The target is an FBD domain-containing protein from Poaceae, or possibly one domain of it.

Target sequence: MLKLSELLGKTAISNLHLNFRCEKIWVKPEGRKQLLPVFRKLSFVNLFNISEEYDLNWTMFILQGAPTLKELCITVRDHLCEMTKGKRRYMHEFSEEKDKGLEWEPSALDFNHHSLAELCIYGFRAQDKFVRYARNIMEAAVNLVAVNLYKNPGCEKCKRRLPSGWTLTEMLLIRDKISKGMSSNVGVRFPS

Starting binder: MRLHLPRDWLSLPLLAEVVQAALDASGDPDVYIVFRPPPPGEPDDDRARMRATIEELRARARAN

Predicted structure:
């Protein structure tokens, strides 16, 4: 299990990019006390290539540890191809019914984050887990300006075609699901 | 600062020292970490590779 406070030590950082490459890496949730020395100046977090098998709610602990965070970007993948000595190798095959890995205890989801202005999710789908995650961030991030949703970026190497852009029907459905019952004025956006 | 870490290293006690040495060598608050699968057929010398990486990074830090 990965502890970010142990991995990153005690040097304050400004931008953090973690490329998981769809590896099965369990991030242990940590409190503000453990994270603040590293995250106290953190303004940008990019969590890249997270397997779609995983729930995203564990990322909420990063907000608790990074009070100055302004942007959170998450990329979710359904697979990852890698060329090794001229031969393609799938890193993962994913199933929605697979083990959740780590059950995130949301003991601190009842908190407000004042600095987060943007949430970006690549590989977003109109599934309950993604909708719930976006709503959880919107509820916690009281000054959030925008939620930017992107379709799965695709994979050139396995000849799977990139999805087309969002259709109007998809945008209306997703916007309704995310915003239903919310009093927030957050813009749900679908950038190309 | 960009650092590629084999997933197998996550359980090794030297990992934090590798990351700290990289931070010291770069002085860069922009941190990129890429987790990789273990190389196939890799021998049982991960600790030696980690120590060599640490020494290289510390030498870079001293040169600054």

All structures and changes in binding described here are computational predictions, not measurements.

## Trial 1: Q20→Y

Binder Q20, in the first helix, hydrogen-bonds to target T11. With Q20→Y, the design is expected to be a weaker binder than the starting sequence, which remains the reference, the best design so far. The variant cannot be placed reliably on the target, so its contacts are unknown. The rigid ring may fit poorly where glutamine supplies a flexible polar group.

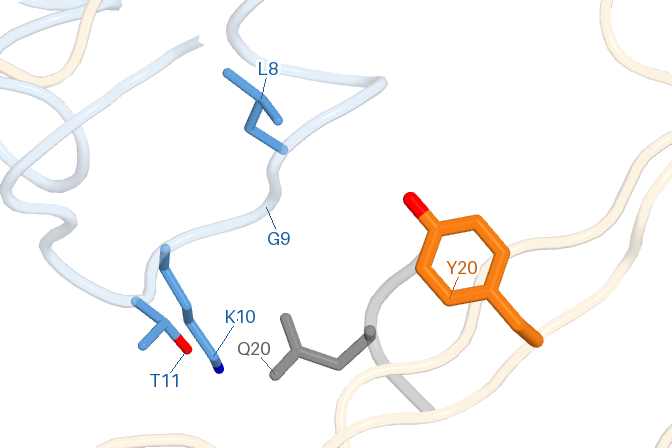
Q20→Y laid onto the reference pose, with the old side chain gray, the new one orange, and target L8, G9, K10 and T11 blue. Each close-up shows one of several predicted models, with close polar atoms joined by dashes; a bond that most other predictions lack is treated as absent in the text.

## Trial 2: I33→Q

I33, on the binder's second strand, rests against target L7 and L18 while its backbone pairs with target H17 and N19. The I33→Q variant is expected to be a weaker binder and is dropped. No dependable pose emerges, but a polar amide is probably a poor partner for these leucines.

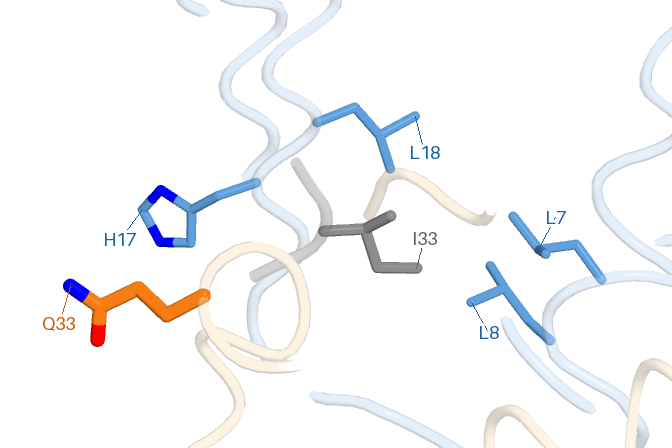
I33→Q laid onto the reference pose, near target L7, L8, H17 and L18.

## Trial 3: P29→W and V31→H

Binder loop residue P29 touches target I13 and S14, and binder strand residue V31 touches target I13 and L16. Both also form backbone hydrogen bonds to the target. Combining P29→W and V31→H gives what is expected to be a weaker binder, so the reference stands. The binding arrangement becomes uncertain. Larger rings may disturb the backbone pairing, though neither substitution can be blamed alone.

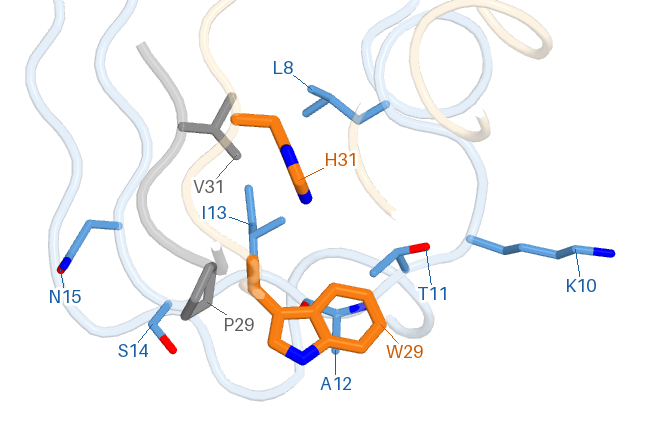
P29→W and V31→H laid onto the reference pose, with target residues including I13, S14 and N15.

## Trial 4: W9→E

W9 sits in a binder loop with no consistent target contact. After W9→E, the design is expected to be a stronger binder and becomes the reference.

The pose shifts, and E9 lies against target W26. Binder L10 leaves target I25 for V27 and gains a backbone hydrogen bond with W26, while binder R7 loses its salt bridge to target E23. Removing the bulky tryptophan may let the loop settle along the target backbone.

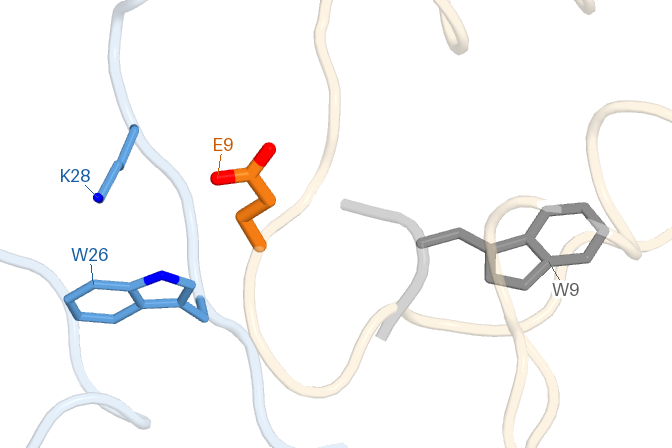
W9→E near target W26 and K28, with the old binder laid onto the new pose.

## Trial 5: D30→N

On the binder strand, D30 leans on target N15. D30→N removes its charge while keeping its shape. Binding is expected to be about the same, and the reference keeps aspartate. N30 still touches N15, and binder P29 adds a hydrogen bond to target S14. The charge appears to matter little here.

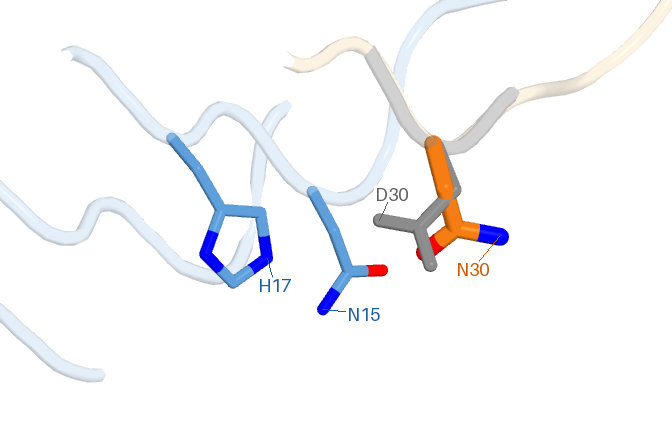
D30→N beside target N15 and H17.

## Trial 6: D8→R

Binder loop residue D8 only grazes target W26. D8→R reverses its charge, and the result, expected to be a stronger binder, is carried forward. R8 forms a backbone hydrogen bond with W26, binder R7 regains its salt bridge to target E23, and binder D24 gains one to target K10. Since backbone bonding does not require arginine, the benefit may come from replacing a negative charge near the acidic E23.

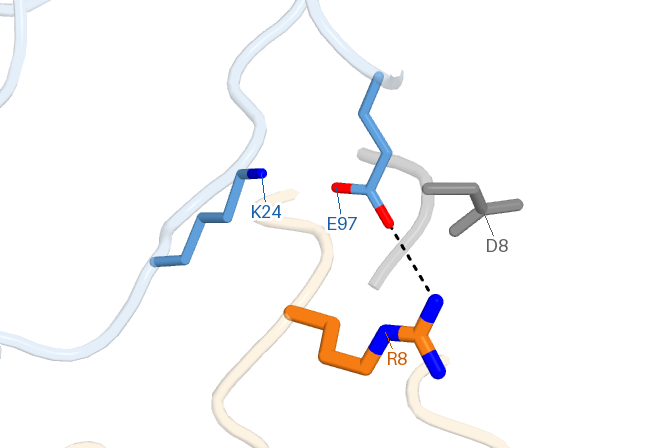
D8→R with target K24 and E97, the old binder laid onto the new pose.

## Trial 7: V31→W

Binder V31 nestles against target I13 and L16, with its backbone bonded to target N15 and H17. V31→W is expected to make a far weaker binder, and valine stays.

W31 keeps the backbone bonds and the I13 contact but loses L16. Farther away, binder L12 changes partners and binder P13 leaves target G31. Tryptophan is probably too large for this site, so other parts of the interface move to accommodate it.

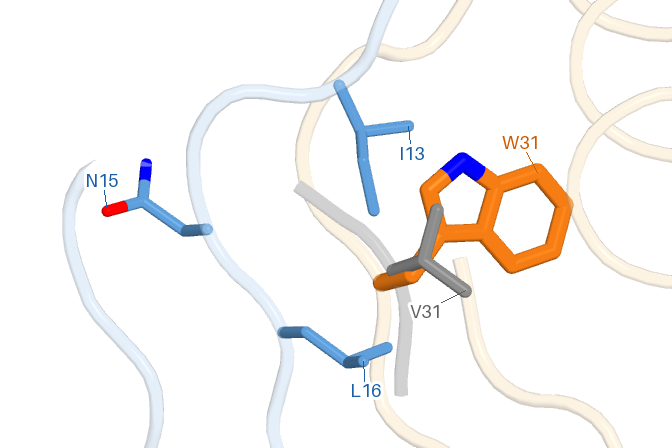
V31→W beside target I13, N15 and L16.

## Trial 8: Y32→T

Y32, on the binder strand, lies against target H17. The Y32→T variant is expected to be a stronger binder and takes over as the reference. T32 still touches H17. Binder L15, E17 and Q20 gain contacts with target L18, L2 and L7, respectively, although binder R7 again loses its salt bridge. Threonine's branched side chain favors strand geometry, which may help the strand and neighboring helix seat together.

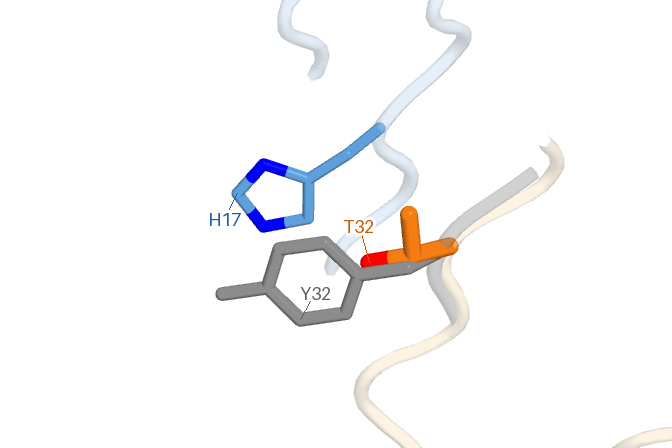
Y32→T next to target H17.

## Trial 9: R8→K

In the current reference, binder R8 forms a salt bridge with target E23, touches I25 and bonds to the backbone of W26. With R8→K, the design is expected to be neither a stronger nor a weaker binder, so arginine remains. K8 only brushes target K24 and W26. That these losses cost so little suggests the charge here matters more than arginine's particular contacts.

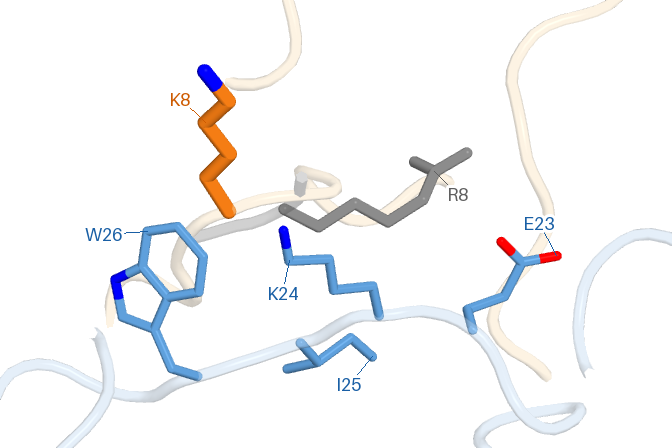
R8→K with target E23, K24, I25 and W26.

## Trial 10: R7→K

Binder loop residue R7 now rests on target W26. The conservative substitution R7→K is expected to give a comparable binder and is not kept. K7 has just a marginal contact with target I25, and binder L12 loses target G31. Arginine's contact with W26 seems dispensable.

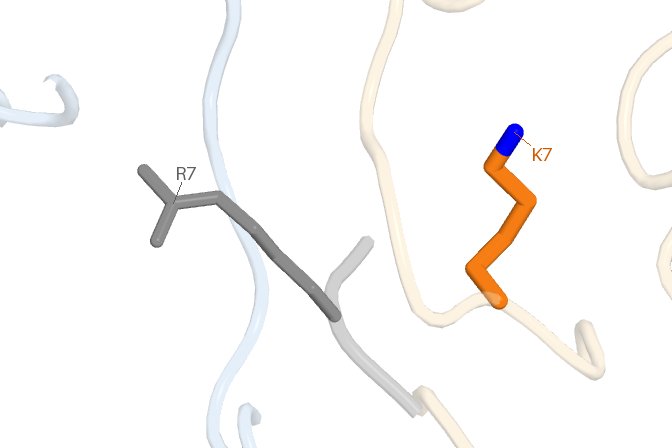
R7→K with the old binder laid onto the new pose and no target residue near enough to draw.

## Trial 11: E9→M and L23→V

Binder E9 lies against target W26 and K28, forming a salt bridge with the latter. L23, in the binder's first helix, touches target A12 and I13. With E9→M and L23→V together, the design is expected to be a stronger binder, and both enter the reference.

M9 keeps both neighbors without the salt bridge, and V23 meets target T11 and I13. Binder L10 gains a backbone hydrogen bond with target K28, and binder Q20 bonds to the backbone of T11. Methionine may suit the aromatic ring and lysine's hydrocarbon stem, while valine may let the helix sit closer, but their effects cannot be separated.

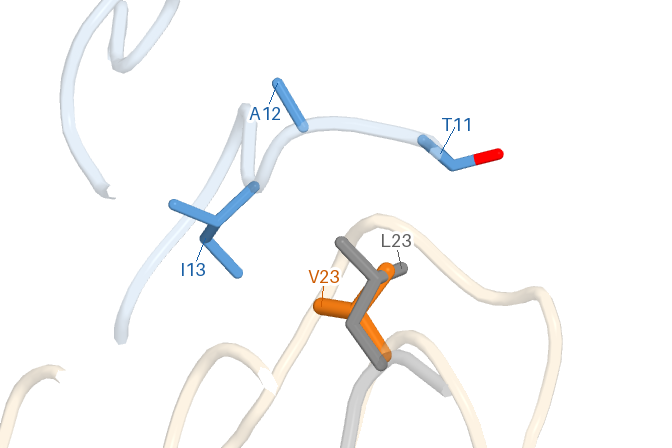
L23→V beside target T11, A12 and I13.

## Trial 12: R7→I

By now binder R7 makes only glancing contact with target I25. R7→I yields what is expected to be a stronger binder, and it becomes the reference. I7 is just as loosely engaged with I25, while binder V19 gains a contact with target L16. The local contacts do not explain the improvement.

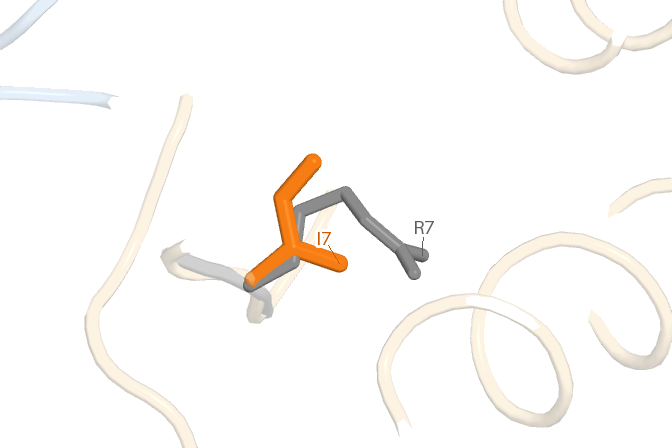
R7→I, with no target residue close enough to show.

## Trial 13: P37→I

P37, in the loop after the binder strand, touches target E23. Predicted binding is essentially unchanged by P37→I, so proline stays. I37 meets the same residue, and binder I7 settles more firmly on target I25. This contact apparently does not need proline's ring.

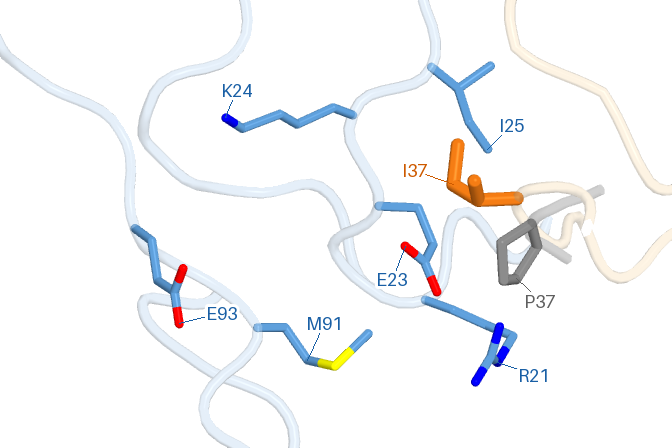
P37→I with target residues including R21, E23, K24 and I25.

## Trial 14: M9→V and R58→Q

Binder M9 lies against target W26 and K28, while R58, in the binder's second helix, skims target L2. A variant with M9→V and R58→Q is expected to be a binder of similar strength, and neither substitution is kept. V9 retains both partners, and Q58 has no persistent contact. Unless the effects cancel, a smaller nonpolar residue seems sufficient at position 9.

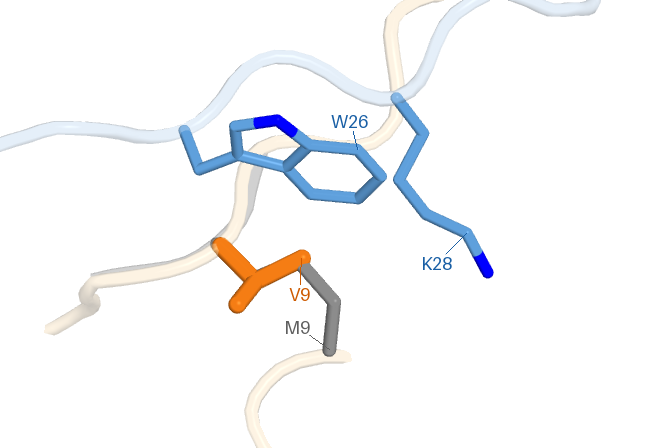
M9→V beside target W26 and K28.

## Trial 15: A16→T

A16, in the binder's first helix, touches target V38. After A16→T, the design is expected to bind about as well as the reference, which stands. T16 reaches target L35 and F39 as well as V38, while binder D24 stops packing against target K10. The added contact may be offset by placing a hydroxyl among nonpolar side chains.

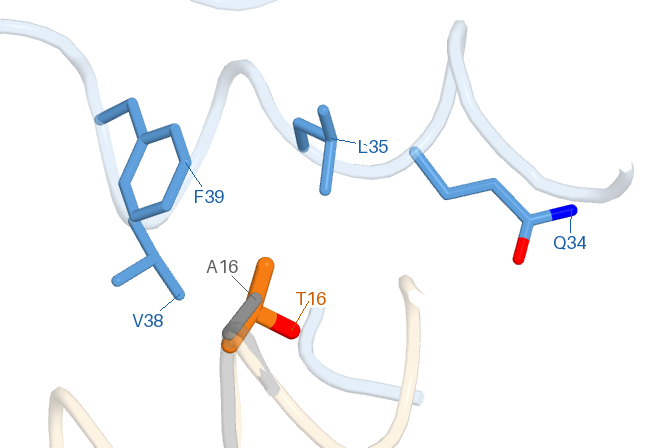
A16→T near target Q34, L35, V38 and F39.

## Trial 16: R36→Q

Binder strand residue R36 lies against target R21, bringing positive charges close together. R36→Q is expected to leave binding much as it is, and the reference is unchanged. Q36 keeps the contact without the like-charge pairing. Any repulsion is probably mild, perhaps because water screens it.

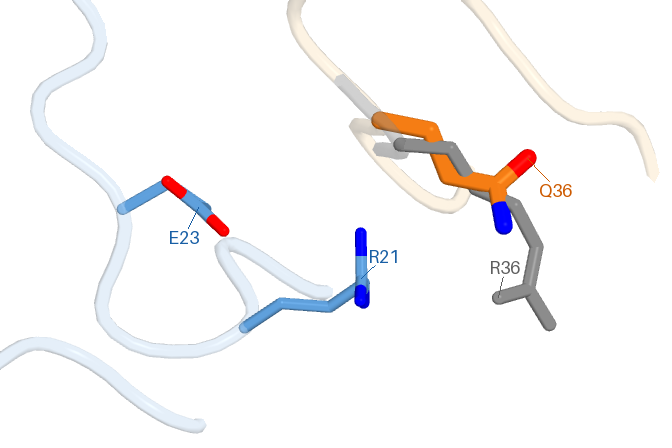
R36→Q with target R21 and E23.

## What the predictions favor

The best design is the one from trial 12. It carries R7→I, D8→R, W9→M (by way of glutamate), L23→V and Y32→T, and is expected to be a far stronger binder than the start.

Final binder: MRLHLPIRMLSLPLLAEVVQAAVDASGDPDVTIVFRPPPPGEPDDDRARMRATIEELRARARAN

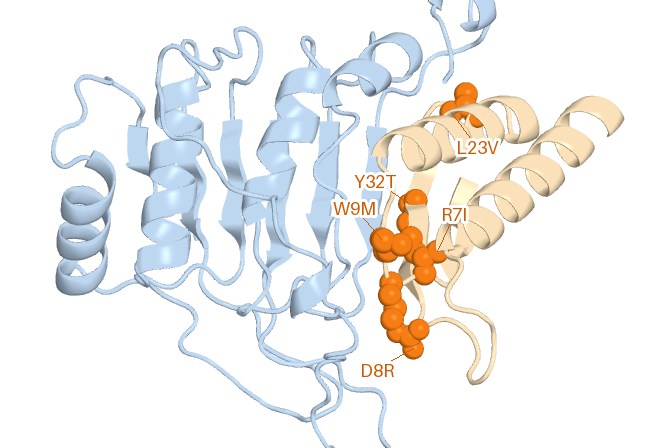
The final complex, with the target pale blue, the binder pale orange and side chains that differ from the start as orange spheres.

The predictions favor a binder that pairs with the target's backbone along two stretches. Binder P29, V31, I33 and F35 follow target S14 to N19, while binder R8 and L10 bond to target W26 and, for L10, K28. Along the strand, the preferred side chains are compact and nonpolar at binder position 31, nonpolar at 33, and threonine over tyrosine at 32.

In the binder loop, the predictions favor isoleucine over a basic residue at 7, a positive charge at 8, and something smaller than tryptophan, such as methionine or valine, at 9. The first helix adds nonpolar contacts through L12, A16, V19 and V23, a hydrogen bond through Q20 and a salt bridge through D24. Binder positions 16, 30, 36 and 37 tolerate the substitutions tried, without a predicted gain.

The predictions disfavor tyrosine at binder position 20, glutamine at 33, the pairing of tryptophan at 29 with histidine at 31, and above all tryptophan at 31.